A nanobody against a Bacteroidota DUF6922 protein

The target is a DUF6922 domain-containing protein from Bacteroidota, possibly one domain of a longer chain. Its site is mostly helical, with aromatic and aliphatic side chains beside a short loop. The binder is a 117-residue nanobody, and numbering is sequential along each chain.

Target sequence: MANELPPAVRAALWSLDTGRIDLDRHRQRIVTNILNLGTHEAVTWLFKTYPRERIAEVVAYPRPGEWDRRSLNFWALVFDVEPRMTSRF

Starting nanobody: QVQLQESGGGLVEAGGSLRLSCLGSGLVYEIVFVGWFRQAPGKEREFVASILWLGGITNYADSVKGRFTISRDNAKNTVYLQMSSLKPEDTAVYYCAGRLPDGRLVWGQGTQVTVSS

Modelled complex:
């Protein structure tokens, strides 16, 4: 298996050091970025890579300033969660 | 521009079946994700089912699992919701919504489903 992320996924992760991406450690950022701005391939990869519950958890506990409000509202409906904004501190 | 149009709603007896259609027009290949949602009178809109445009990954709300099936017909640019074993509590306006690669959302106008007892 290649360690390399698909190009579409890397494009959604422009703010991360793409040479050191860890799927577990970076789950919050990966899920947030792809759900907000990901293309077909990135979103499909996301749903194939993480269990639904692990994606829903990120939507349920969004970090302030990381989400487009309309995207958060949409995905919160999709995953049937009520987002609880987390503190940056 | 991408537009979504629902059809297939109507009146059906409890235990019956109905198929809703969500027809995409415009640059439909840009749709990433299609979901069905519903809103009953006096209630908030809720998720029903979804399908990824690529790969065909589906999800269902617990209240409809085993009764509803979402599917996609690539040739017709249409997403279907096959509803079976309908209950009066399924009565609602049903909406389809699509998510585009740039984060934009497209909602249909809705189609009424009424399940009589």
């Amino acid at each position: 298996m290649a360690n390399e992320l698909p190009p579409a996924v890397r494009a959604a992760l422009w703010s991360l050091d793409t040479g050191r991406i860890d799927l577990d450690r970076h789950r919050q950022r990966i899920v947030t970025n792809i759900l907000n701005l990901g293309t077909h391939e990135a979103v499909t990869w996301l749903f194939k890579t993480y269990p639904r519950e692990r994606i829903a958890e990120v939507v349920a506990y969004p970090r302030p300033g990381e989400w487009d409000r309309r995207s958060l509202n949409f995905w919160a409906l999709v995953f049937d969660v009520e987002p609880r904004m987390t503190s940056r501190f | 521009q991408v537009q979504l149009q629902e059809s297939g709603g109507g009146l059906v007896e409890a235990g019956g079946s109905l198929r809703l259609s969500c027809l995409g027009s415009g640059l439909v290949y840009e749709i990433v994700f299609v979901g069905w949602f519903r809103q009953a009178p006096g209630k908030e809109r809720e998720f029903v089912a979804s399908i990824l445009w690529l790969g065909g990954i589906t999800n269902y709300a617990d209240s409809v699992k085993g009764r509803f099936t979402i599917s996609r017909d690539n040739a017709k640019n249409t997403v279907y919701l096959q509803m079976s074993s309908l209950k009066p509590e399924d009565t609602a306006v049903y909406y389809c919504a699509g998510r585009l690669p740039d984060g934009r959302l497209v909602w249909g106008q809705g189609t009424q489903v009424t399940v009589s007892s």

All structures here are modeled, and every verdict on binding is predicted from them, not measured. Each candidate is made from, and compared with, the best design so far, called the reference.

At the start, the nanobody's CDR1 and CDR2 loops surround target H40. Binder F33 and framework F37 cover a hydrophobic patch around target F74 and V78. From CDR3, R99 hydrogen-bonds to the target backbone at I34, L35 and G38.

The first candidate combines V32T in CDR1 with L54E in CDR2 and is a poorer predicted binder. Both original side chains rest against target H40, with V32 also touching target V43. Making them polar may weaken that packing, but the model finds no reliable placement for the candidate.

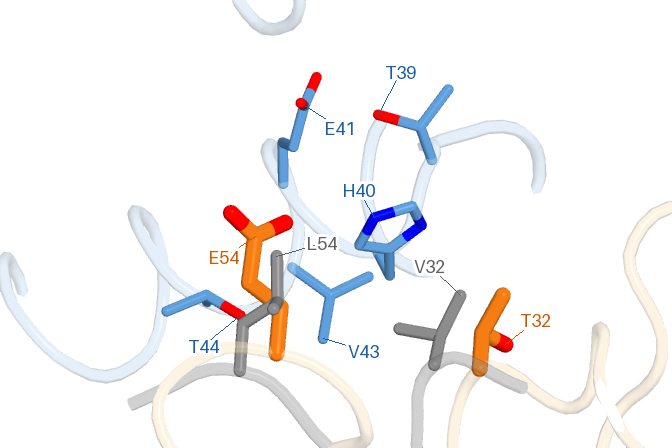
V32T and L54E near target H40, V43 and T44, with old side chains gray, new ones orange and target residues blue. Throughout, dashed lines are the polar contacts of just the one model drawn; the text follows the consensus of the predictions, so the two can differ.

Pairing V32T with F33Y makes predicted binding much weaker. F33 lies against target F74, W75 and V78, and tyrosine adds a hydroxyl to its ring. With the complex again uncertain, no contacts are available to explain the drop.

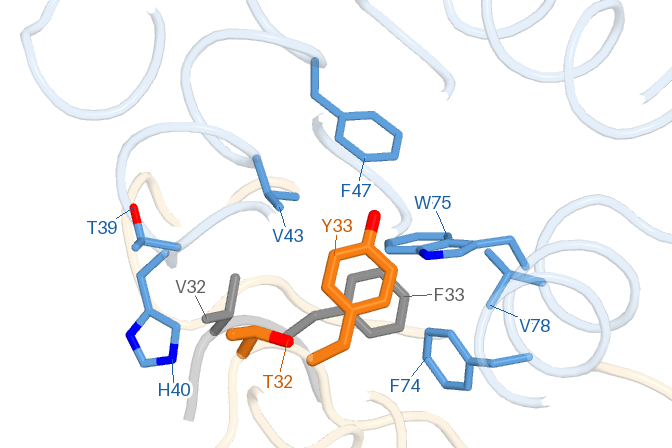
V32T and F33Y with target H40, F74, W75 and V78.

With F33M and L54S, the nanobody is expected to be a much weaker binder. A flexible chain replaces the ring on the hydrophobic patch, and a small polar group replaces the leucine on target H40. Both could cost packing, though no dependable structure emerges.

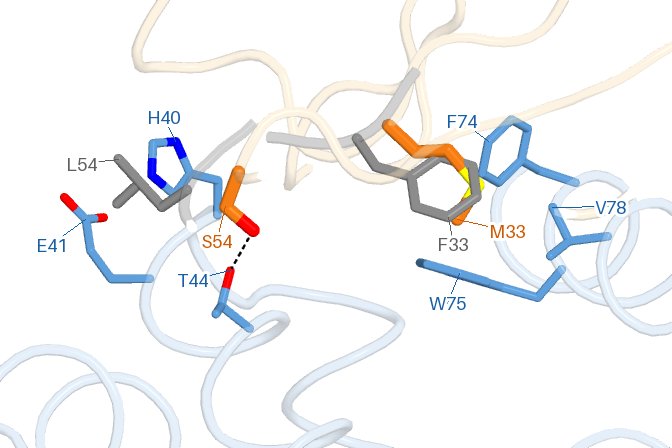
F33M and L54S beside target H40, T44, F74 and W75.

The next candidate carries V32T, F33Y and, in CDR3, D102F. It is a far better predicted binder. D102 only grazes target L37, whereas F102 packs against it and forms a backbone hydrogen bond with target N36. T32 sits on target T39 and H40, and Y33 keeps the phenylalanine's partners. Since V32T and F33Y fare badly by themselves, D102F makes the difference here, probably because a ring suits a leucine neighbor better than a carboxylate does. This becomes the reference, with all three substitutions.

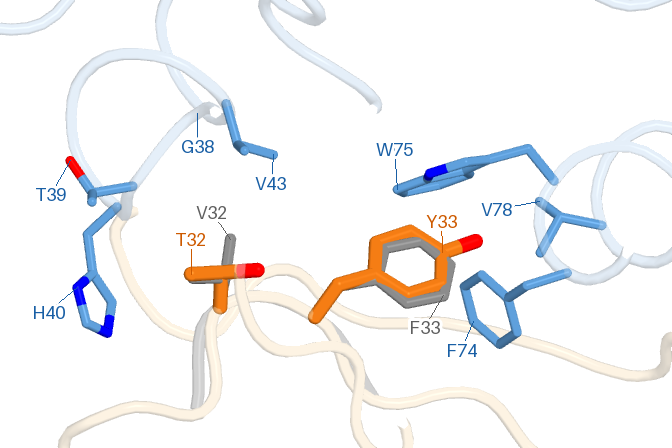
V32T and F33Y with target T39, H40, F74, W75 and V78.

Y33V together with L52V is predicted to be very harmful. Y33 covers target F74, W75 and V78, while binder L52 reaches target T44 and F47. Valines may be too short for these jobs, but the model cannot place this candidate with confidence.

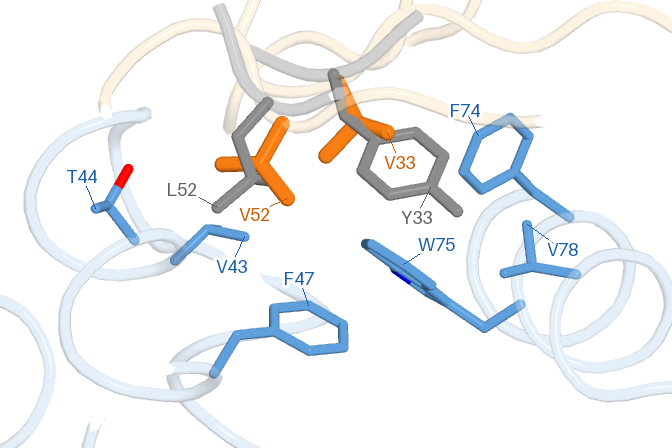
Y33V and L52V near target T44, F47, F74 and W75.

Predicted binding is also far weaker with Y29S, I31T and Y33E, all in CDR1. Y29 and I31 make backbone hydrogen bonds to target H40, which need no particular side chain. A charge on the hydrophobic patch makes E33 the natural suspect, although there is no trustworthy structure to check.

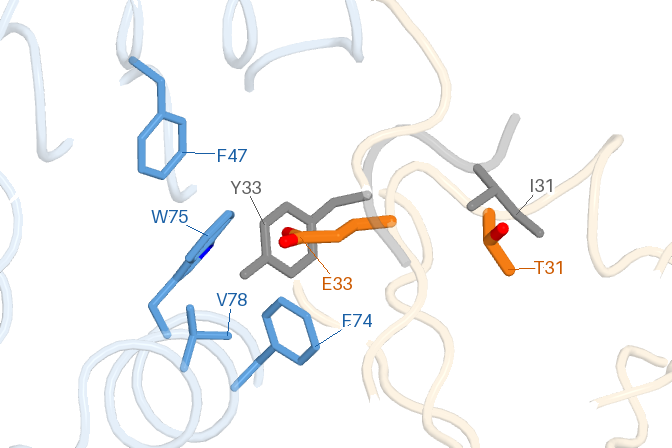
I31T and Y33E with target F47, F74, W75 and V78.

Y33L with G103A gives a better predicted binder. L33 retains target F74 and W75 but lets go of V78. In CDR3, G103's hydrogen bond to target R70 gives way to A103 packing on target D68 and bonding to the N36 backbone, while F102 now bonds to the target L37 backbone. The gain may come from this snugger loop, though neither substitution is tested alone. Both are carried into the new reference.

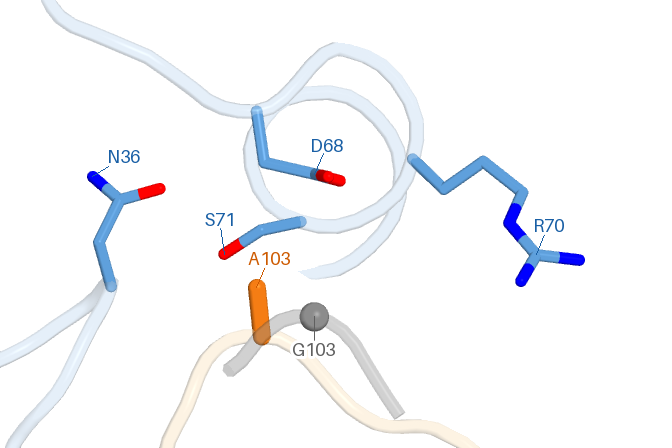
G103A among target N36, D68, R70 and S71.

A candidate with L54E and R99F is expected to be a weaker binder. F99 still packs on target F74 and W75 and adds S71, but a phenyl ring cannot reproduce arginine's hydrogen bonds to the target backbone. E54 stays on target H40 while losing E41 and T44, and may be repelled by E41. Binder A103 also loses its bond to target N36.

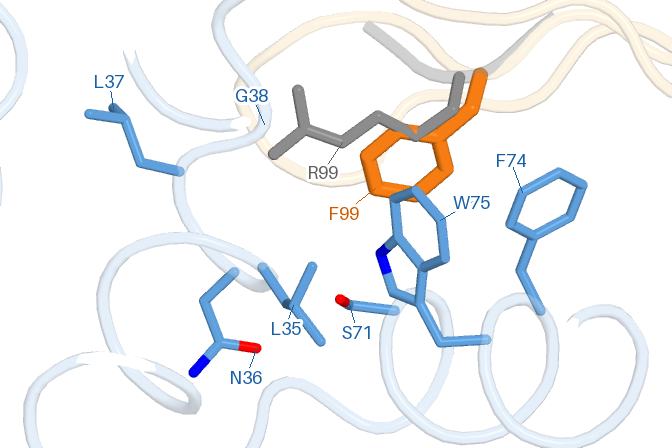
R99F with target L35, G38, S71, F74 and W75.

Combining L33A, I57V and L105F makes a far poorer predicted binder. Alanine strips away most of the side chain facing target F74 and W75, valine shortens the one on target K48, and phenylalanine adds bulk beside target R70 and F74. Without a credible modeled complex, the cause stays open.

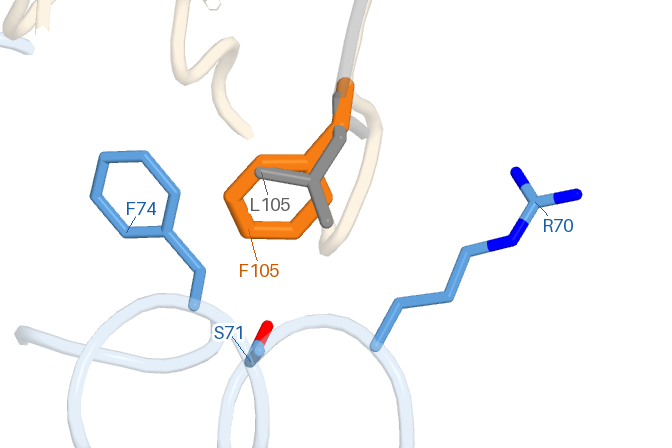
L105F beside target R70, S71 and F74.

L33Y, V34L and R99F are together predicted to be harmless, with binding about unchanged. Arginine's hydrogen bonds disappear, but F99 packs on target G38, S71, F74 and W75, and Y33 extends to target F47 and V78. Binder T32 picks up a bond to the target G38 backbone, and position 34 has no lasting contact either way. The new contacts plausibly offset the lost ones. The reference stays as it is.

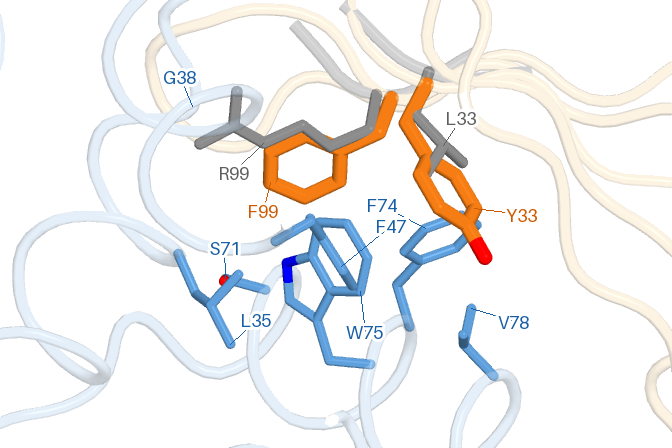
L33Y and R99F against target G38, F47, F74, W75 and V78.

Predicted binding is much weaker for Y29F, L54S and L105T. F29 loses the backbone bond to target H40. S54 hydrogen-bonds to target T44 but gives up packing on H40 and E41, and T105 keeps target F74 without reaching R70. Binder R99 also trades its bonds to target I34 and G38 for one to S71, so the damage may be spread over all three loops.

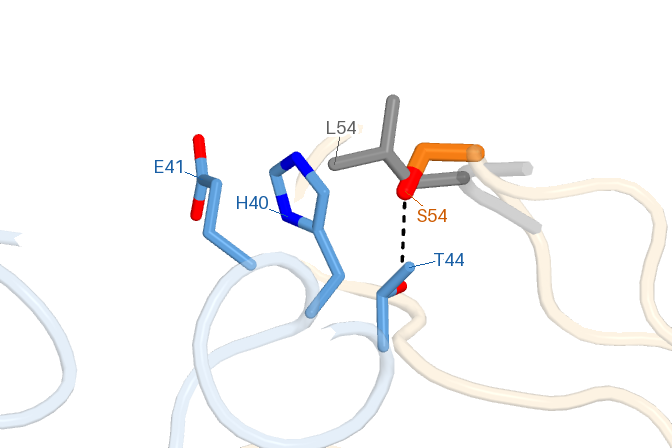
L54S near target H40, E41 and T44.

I31T plus L105V is expected to give a much weaker binder. T31 preserves the backbone bond to target H40, and the visible loss is that V105 touches target F74 but no longer R70. Leucine's extra reach may matter, though so small a change in contacts hardly explains so large a drop.

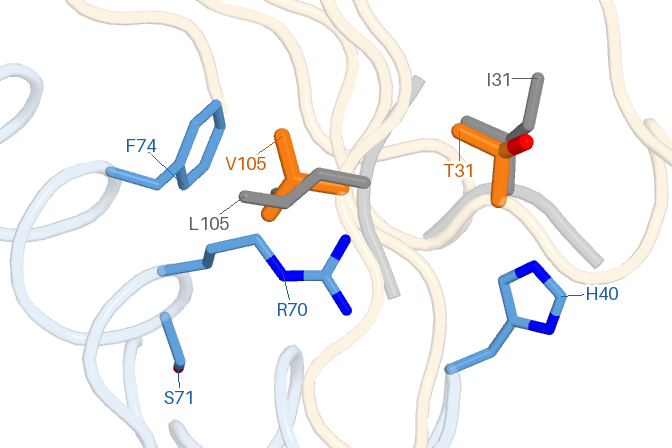
I31T and L105V with target H40, R70 and F74.

The combination of Y29N, L54K and R99S is predicted to be harmful. S99 stays by target F74 and W75 but lacks arginine's bonds to the target backbone. K54 keeps target H40 and T44, losing E41. Meanwhile N29 only brushes H40, and binder I31 and W53 lose their hold on it, suggesting that both anchoring regions loosen.

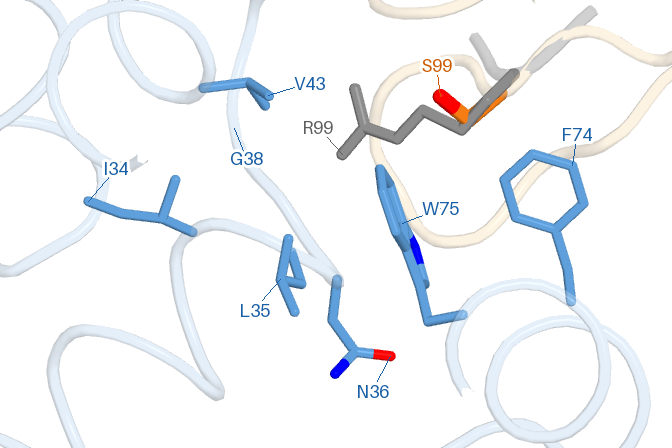
R99S with target I34, L35, G38, F74 and W75.

L33Y with L105S yields a poorer predicted binder. Y33 regains target V78, but S105 leaves target R70 and scarcely meets F74. As in the candidate with T105, binder R99 swaps its bonds to target I34 and G38 for one to S71. The repeat hints that L105 helps hold the arginine in place.

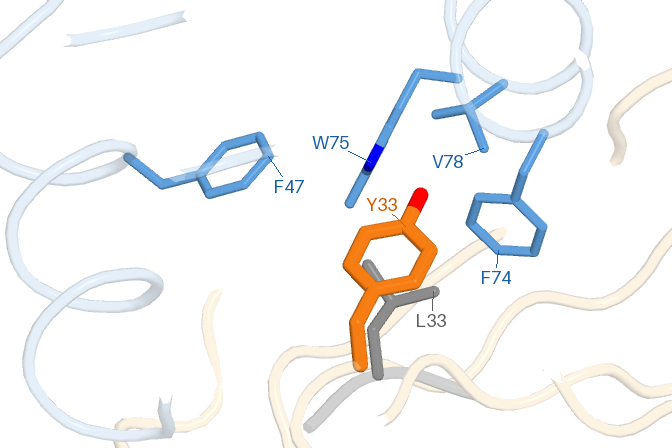
L33Y facing target F47, F74, W75 and V78.

With R99K and L105M, predicted binding is weaker. K99 bonds to the target backbone at L35 and N36 instead of I34, L35 and G38, while M105 keeps target R70 and F74 and adds S71. These conservative swaps may still shift the fit, since binder F102 comes off target L37, and binder I31 and W53 come off target H40.

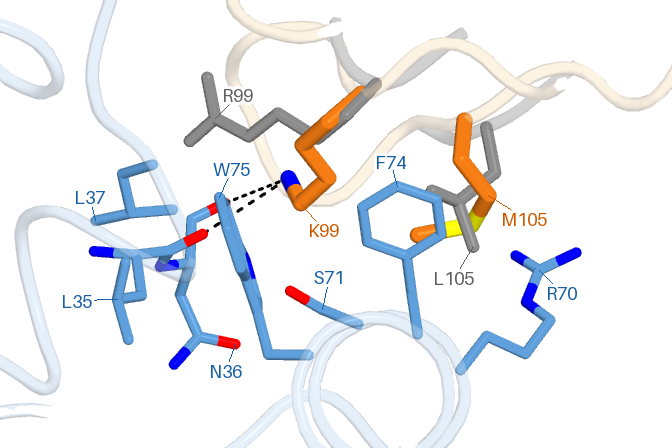
R99K and L105M near target L35, N36, R70 and F74.

R99F paired with P101N is predicted to be strongly harmful. F99 again packs without arginine's hydrogen bonds. N101 keeps target T39 and bonds to the H40 backbone but leaves G38, and binder F102 loses both its packing and its bond to target L37. Proline's rigidity may help position F102, though P101N is not tested alone.

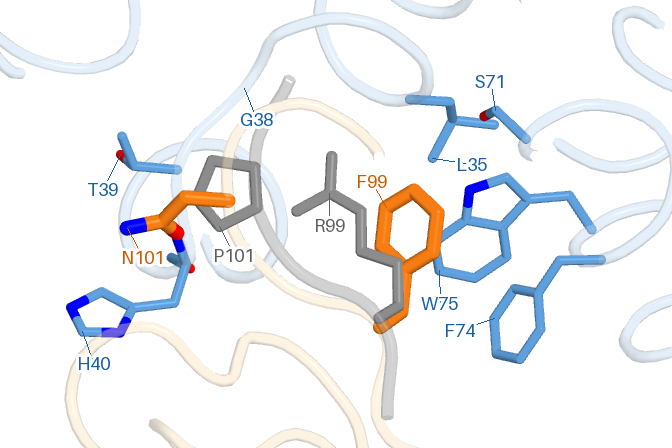
R99F and P101N with target G38, T39, H40, F74 and W75.

The best design overall is the reference established by Y33L and G103A, which differs from the start by V32T, F33L, D102F and G103A. It is a far better predicted binder than the starting nanobody, and its modeled interface is moderately confident.

Final nanobody: QVQLQESGGGLVEAGGSLRLSCLGSGLVYEITLVGWFRQAPGKEREFVASILWLGGITNYADSVKGRFTISRDNAKNTVYLQMSSLKPEDTAVYYCAGRLPFARLVWGQGTQVTVSS

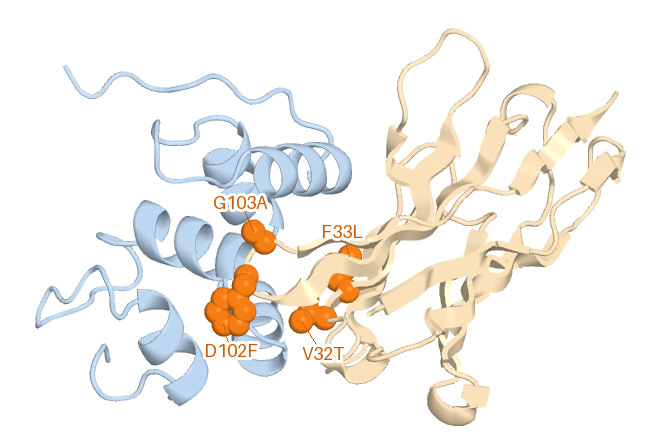
The final complex, with the target pale blue, the binder pale orange and side chains that differ from the start as orange spheres.

The predictions favor a CDR3 that fits closely along target residues 34 to 39. The clearest preference is phenylalanine over aspartate at binder 102, against target L37, accompanied in the best design by P101 and A103. Arginine at binder 99 supplies both backbone hydrogen bonds and aromatic packing. Phenylalanine there breaks even only alongside Y33 and L34.

The target's F74, W75 and V78 patch appears to want substantial hydrophobic side chains: leucine or an aromatic at binder 33, framework F37, and leucine at 105, which also reaches target R70. Around target H40, the favored design keeps the backbone bonds from binder Y29 and I31 and the packing of T32, W53 and L54.

The predictions argue against small or charged residues at binder 33, polar ones at 54 and replacing L105. These cautions all come from combined substitutions, so they are less certain than the preference at 102.